# An antibody Fv on the histidine-rich loops of a bacterial dehydratase

The surface covered by this antibody centres on two neighbouring loops, which offer histidines, small hydrophobic side chains and exposed backbone, with acidic residues around them. It belongs to a putative bacterial pterin-4-alpha-carbinolamine dehydratase. All structures and binding outcomes described here come from computation, not measurement.

Target sequence: MTREEFEPMLKELKGWEIKNDERLLKSYKFNDFKSSLKLANEIGELAERENHHPDLLVRWGELGIELWTHAVGGLTESDFILAAKIDKIKE

Starting Fv: VH: QVQLKESGPGLVAPSQSLSITCTVSGFSLTKYLVHWVRQPPGKGLEWLGVIYRRGGASYNSALMSRVSISKDNSKSQVFLKMKSLQTDDTAMYYCARLNTQGGPYGPGLDYWGQGTSVTVSS VL: QAVVTQESALTTSPGETVTLTCRSSTGAITPAQLTNWVQEKPDHLFTGLIGGTNRRFPGVPARFSGSLIGDKAALTITGAQTEDEAIYFCALVFSRDMVFGGGTKLTVL

Numbering is sequential along each chain. Antibody residues carry the prefix VH or VL, and residues without a prefix belong to the target.

At the start, both antibody chains converge on the stretch from His70 to Gly73. VH Tyr52, VH Ser58, VL Ser95 and VL Arg96 surround His70, VH His35 and VL Val93 meet Ala71, and VH Leu98 rests on Val72. Each round modifies the best design so far, called the incumbent.

## The loops around His70

Round 1 makes VH Tyr52→Lys + VH Tyr105→Pro. VH Tyr52, in CDR-H2, lies against Trp68, His70 and Gly73 and hydrogen-bonds to the His70 backbone, while VH Tyr105, in CDR-H3, has no lasting contact. The pair is expected to leave binding as it is, and the starting design remains the incumbent. Lysine still touches Trp68 and His70, probably because its long aliphatic stem can replace part of a ring, but it gives up Gly73 and the hydrogen bond. The proline finds no partner.

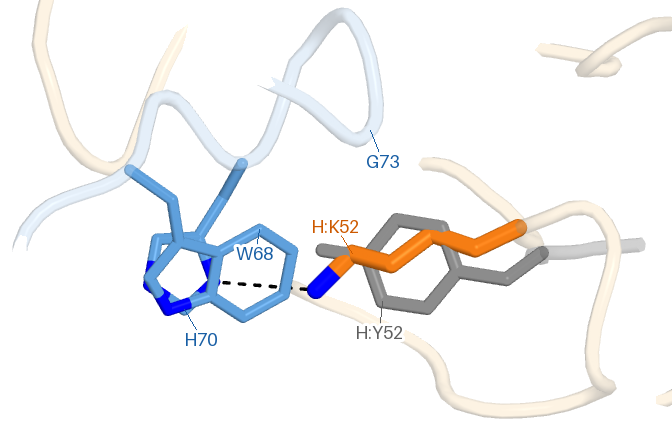
VH Tyr52→Lys beside Trp68, His70 and Gly73, with the old side chain in gray, the new one in orange and target residues in blue. In every panel, a dashed line is a polar contact in that particular model; a bond that most other predictions lack is treated as absent in the text.

Round 2 tries VL Arg96→Pro in CDR-L3, where arginine forms a salt bridge with Asp55 and both packs against and hydrogen-bonds to His70. As far as predicted binding goes, the replacement is neutral and is not kept. Proline retains only the His70 packing, and VL Ser95 loses its bonds to the target backbone. New contacts may compensate, as VH Arg53 reaches Gly73, VH Pro107 meets Val72 and VL Leu34 meets Thr76.

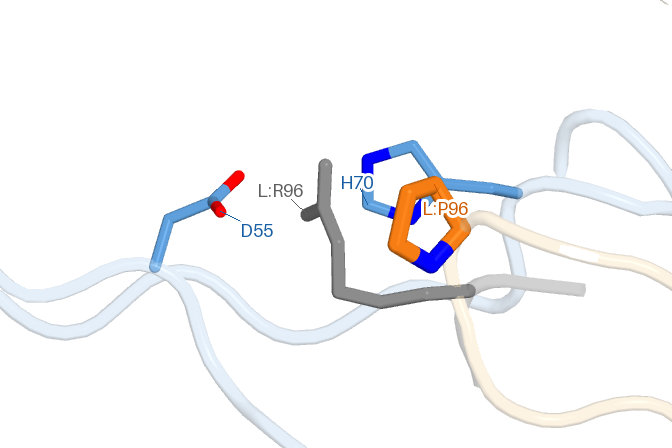
VL Arg96→Pro with Asp55 and His70.

Round 3 combines VH Arg53→Gln + VH Ser58→Asp in CDR-H2. The arginine grazes Glu22, and the serine sits against His70 and hydrogen-bonds to it. One would expect this variant to bind about as tightly as the incumbent, which stays. Glutamine makes no steady contact, and aspartate only brushes Trp68 and His70. The Fv shifts, bringing VH Thr100 and VH Pro107 onto Val72, which may offset the loss.

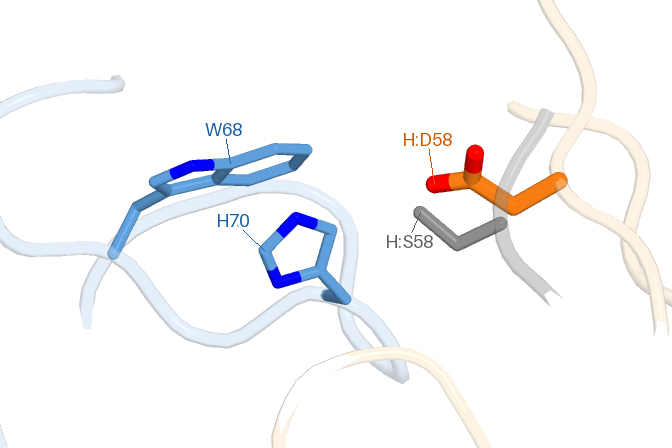
VH Ser58→Asp near Trp68 and His70.

## The flanks and their acidic residues

Round 4 makes VH Leu33→Ser + VH Arg54→Leu. The CDR-H1 leucine lightly touches Ala71, Val72 and Gly73, and the CDR-H2 arginine forms a salt bridge with Glu22. According to the structural model, the pair decreases binding, and it is dropped. No reliable placement of the Fv emerges, so new contacts cannot be read. Losing hydrophobic cover and a charge pair together may be the cause, but neither replacement can be blamed alone.

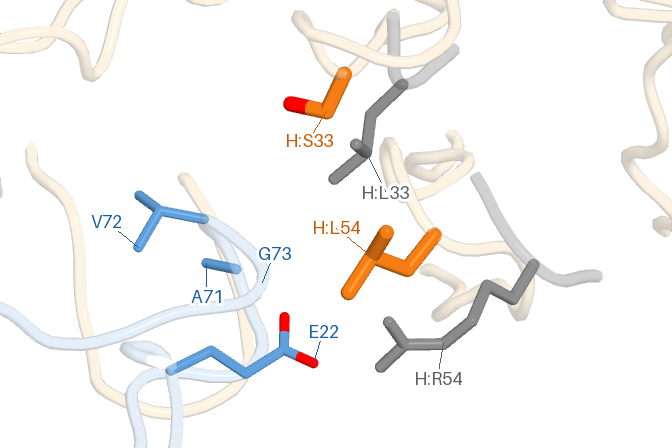
VH Leu33→Ser + VH Arg54→Leu with Glu22, Ala71, Val72 and Gly73.

Round 5 brings VH Tyr105→Ala + VL Pro31→Ile. The tyrosine has no steady partner, and the CDR-L1 proline just reaches Glu77. This form is predicted to grip the target about as tightly, leaving the incumbent in place. Alanine is likewise unengaged and isoleucine only skims Glu77, suggesting that neither position bears much load.

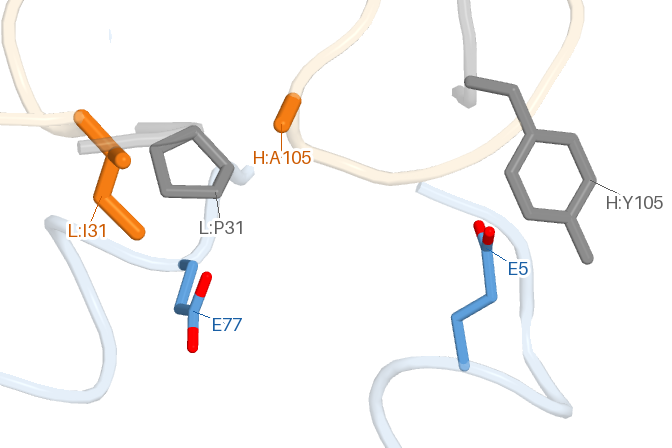
VH Tyr105→Ala + VL Pro31→Ile with Glu5 and Glu77.

Round 6 tests VH Tyr105→Trp + VL Arg96→Tyr, changing the unengaged tyrosine and the arginine that holds Asp55 and His70. Binding is expected to stay much the same, and neither replacement is kept. Tryptophan gains no contact. The new tyrosine lies against His70 and hydrogen-bonds to Asp55, so a neutral donor may be standing in for the salt bridge.

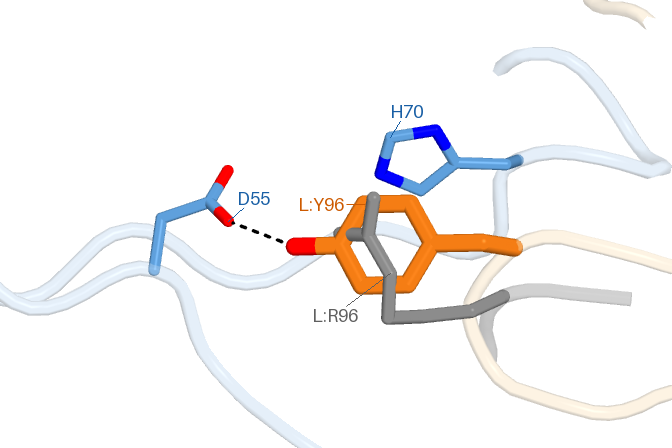
VL Arg96→Tyr with Asp55 and His70.

Round 7 alters CDR-H3 with VH Pro104→Ile + VH Gly106→Met. The proline rests on Met1 and Glu5, while the glycine has no lasting contact. For modelled binding the pair is neutral, and the incumbent stands. Isoleucine covers the same residues and adds a hydrogen bond from its backbone to Glu5, while methionine remains unengaged. A bond at this edge may gain little because water competes for it.

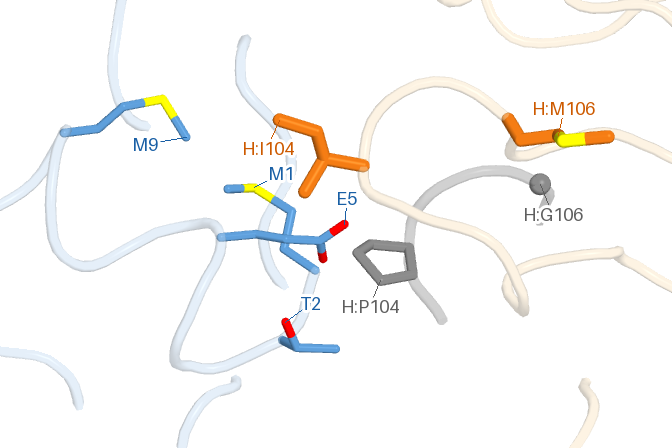
VH Pro104→Ile + VH Gly106→Met with Met1, Thr2, Glu5 and Met9.

Round 8 makes VH Arg54→Gln alone, at the salt bridge to Glu22. One would expect the variant to bind about as well as the incumbent, which is retained. Glutamine has no steady contact with the target. The bridge therefore seems to contribute little, as is common when charged groups are already well solvated apart.

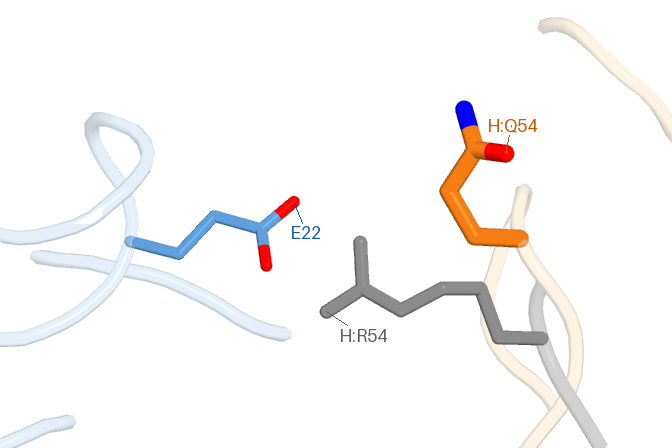
VH Arg54→Gln near Glu22.

Round 9 isolates VH Tyr105→Trp, where the tyrosine holds nothing on the target. In the structural model, binding is essentially unaffected, and the replacement is set aside. The larger ring also finds no partner. Together with the proline and alanine variants, this suggests that the position lies outside the working interface.

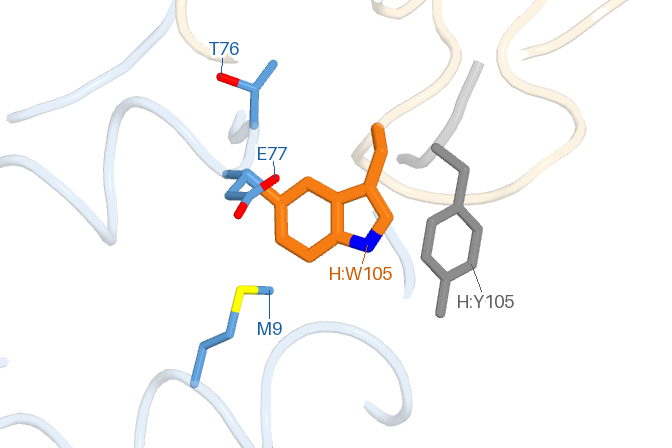
VH Tyr105→Trp with Met9, Thr76 and Glu77, the old binder superposed on the new pose.

## The His70–Gly73 stretch and neighbouring CDR-H2

Round 10 pairs VH Leu33→Gln + VL Arg96→His. The leucine skims Ala71 through Gly73, and the arginine engages Asp55 and His70. This form is computed to grip about as firmly as the incumbent and is not adopted. Glutamine hydrogen-bonds to the Val72 backbone, and histidine keeps the His70 contacts but not the one to Asp55. VH His35 releases Ala71 while VH Trp47 comes against it, so gains and losses plausibly cancel.

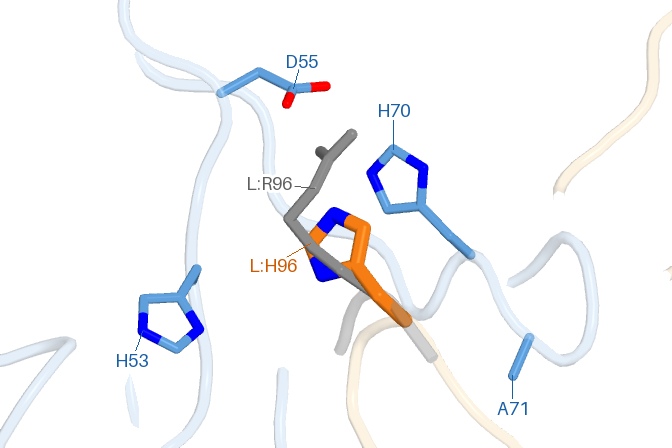
VL Arg96→His with His53, Asp55, His70 and Ala71.

Round 11 returns to the partner of Glu22 with VH Arg54→Met. The replacement is expected to leave binding about where it is, and the incumbent is unchanged. Methionine makes no lasting contact, while the VL Ala32 backbone gains a hydrogen bond to Ser78. As with glutamine, this charge alone appears dispensable.

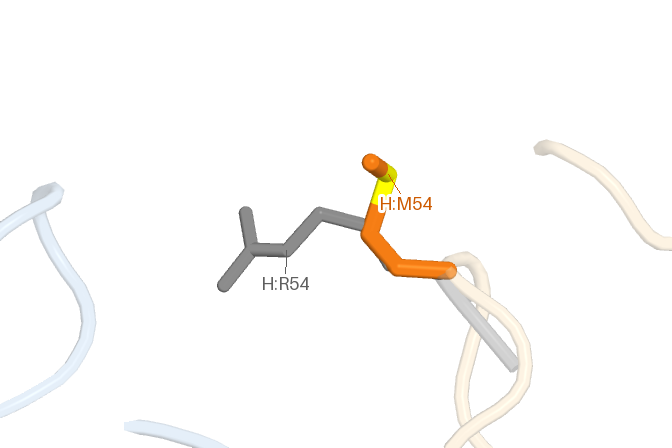
VH Arg54→Met, with the old binder superposed on the new pose.

Round 12 makes VH Tyr52→Phe + VH Ser58→Pro. Both original residues touch and hydrogen-bond to His70, and the tyrosine also covers Trp68 and Gly73. Where predicted binding is concerned, the pair is detrimental and is discarded. The complex is too uncertain for contacts to be assigned. Removing both hydroxyls may matter, or proline may distort the backbone, but the effects cannot be separated.

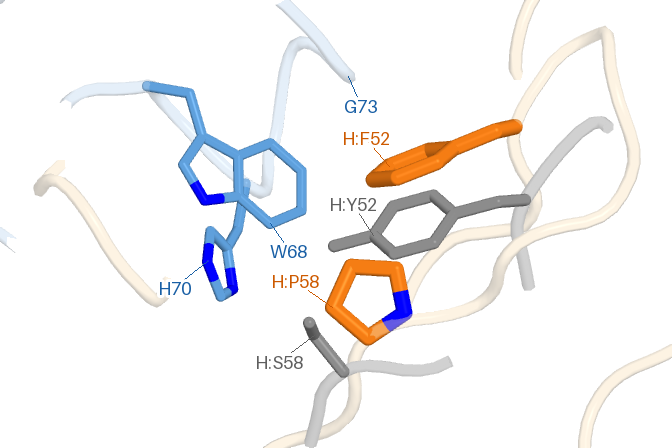
VH Tyr52→Phe + VH Ser58→Pro with Trp68, His70 and Gly73.

Round 13 tries VH Tyr52→His, again replacing the ring that spans Trp68, His70 and Gly73. One would expect this variant to bind far more tightly, and it becomes the incumbent. Histidine keeps the packing on Trp68 and His70 but loses the Gly73 contact and the bond to the His70 backbone. VH Arg53 now hydrogen-bonds to the Gly73 backbone, and VH Arg54 lies against Asn20.

A compact polar ring may let CDR-H2 settle closer while preserving aromatic contact. The contacts alone do not explain the size of the gain, since lysine touches the same residues in round 1 and the Gly73 bond also appears in round 2.

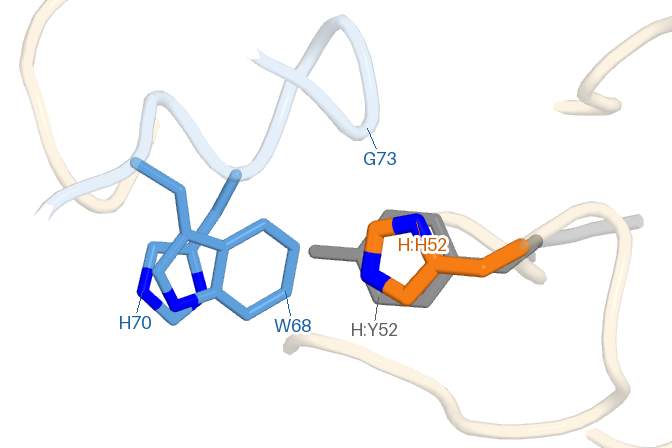
VH Tyr52→His with Trp68, His70 and Gly73.

## The VL side of the interface

Round 14 makes VL Arg96→Met in the design now carrying VH His52. Here the arginine forms a salt bridge with Asp55 and rests on His70. According to the model, the replacement decreases binding, so arginine stays. Methionine preserves the packing but offers Asp55 no polar partner. That loss is a likely cause, though not a general rule: variants with proline, tyrosine or histidine here are tolerated alongside VH Tyr52. Those gain contacts elsewhere, whereas the methionine variant gains none.

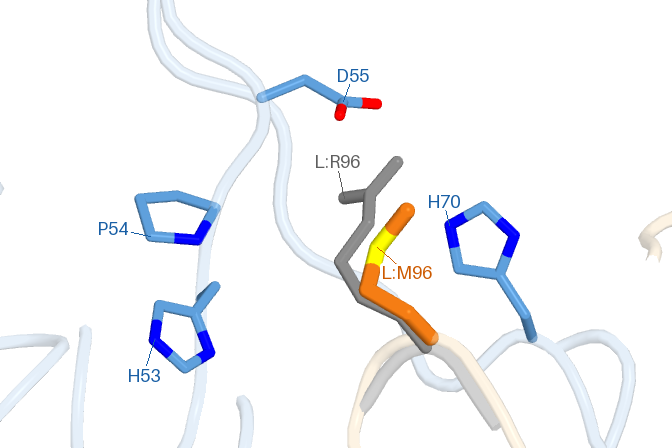
VL Arg96→Met with His53, Pro54, Asp55 and His70.

Round 15 combines VH Pro104→Ser + VL Thr53→Arg. In the incumbent, neither the proline nor the CDR-L2 threonine has a steady contact. This form is predicted to grip the target more tightly, and both replacements pass into the new incumbent. Serine remains unengaged, while arginine forms a salt bridge with Glu5. The backbones of VL Thr26 and VL Ala32 gain hydrogen bonds to Asn51 and Ser78 respectively, and VL Met98 takes over from VL Val93 on Ala71. A long cationic side chain reaching the acidic helix is a plausible explanation, but a more flexible CDR-H3 could also contribute, and neither replacement is tested alone.

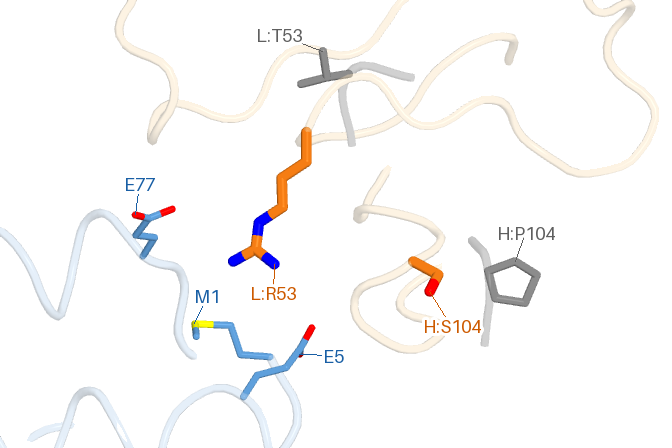
VH Pro104→Ser + VL Thr53→Arg with Met1, Glu5 and Glu77.

Round 16 tests VL Ser95→Pro in CDR-L3. The serine lies against His52 and His53, hydrogen-bonds to the His53 backbone, and pairs its own backbone with that of His70. The replacement is expected to weaken binding and is not kept. Proline retains the His52 packing and the His70 bond but loses His53, and VL Thr26 loses its bond to Asn51. The small hydroxyl probably helps tie the two target loops to the antibody in a way that proline cannot.

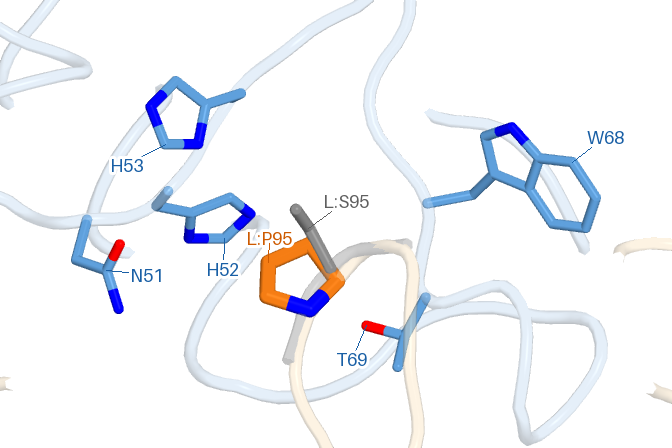
VL Ser95→Pro with Asn51, His52, His53, Trp68 and Thr69.

## The interface as a whole

The best design carries VH Tyr52→His + VH Pro104→Ser + VL Thr53→Arg. It is predicted to bind far better than the starting Fv, and its interface is modelled with confidence.

Final Fv: VH: QVQLKESGPGLVAPSQSLSITCTVSGFSLTKYLVHWVRQPPGKGLEWLGVIHRRGGASYNSALMSRVSISKDNSKSQVFLKMKSLQTDDTAMYYCARLNTQGGSYGPGLDYWGQGTSVTVSS VL: QAVVTQESALTTSPGETVTLTCRSSTGAITPAQLTNWVQEKPDHLFTGLIGGRNRRFPGVPARFSGSLIGDKAALTITGAQTEDEAIYFCALVFSRDMVFGGGTKLTVL

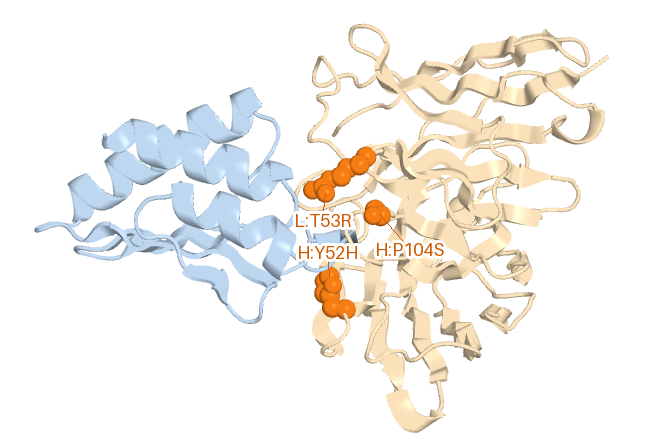
The final complex, with the target in pale blue, the binder in pale orange and side chains that differ from the start as orange spheres.

The predictions favor a binder that encloses His70 and satisfies the exposed backbone nearby. The clearest preference is for the compact ring of histidine at VH 52, against Trp68 and His70. Serine suits VL 95, where it bonds to the His53 backbone. VH Ser58 supplies a small polar partner for His70, although a variant with aspartate is tolerated. VH His35 bonds to the Ala71 backbone, while VL Met98 covers Ala71 and VH Leu33, VH Leu98 and VH Pro107 give Val72 a hydrophobic surround.

Among the acidic residues, the value of positive charge depends on its place. The predictions favor arginine at VL 96 facing Asp55 once VH His52 is present, and arginine at VL 53 facing Glu5, at least together with VH Ser104. The bridge from VH Arg54 to Glu22 appears optional in the starting design, and extra bulk at VH 105 or VH 106 brings no evident gain.

The changes the predictions advise against are proline at VL 95, methionine at VL 96 alongside VH His52, and the combinations VH Leu33→Ser + VH Arg54→Leu and VH Tyr52→Phe + VH Ser58→Pro.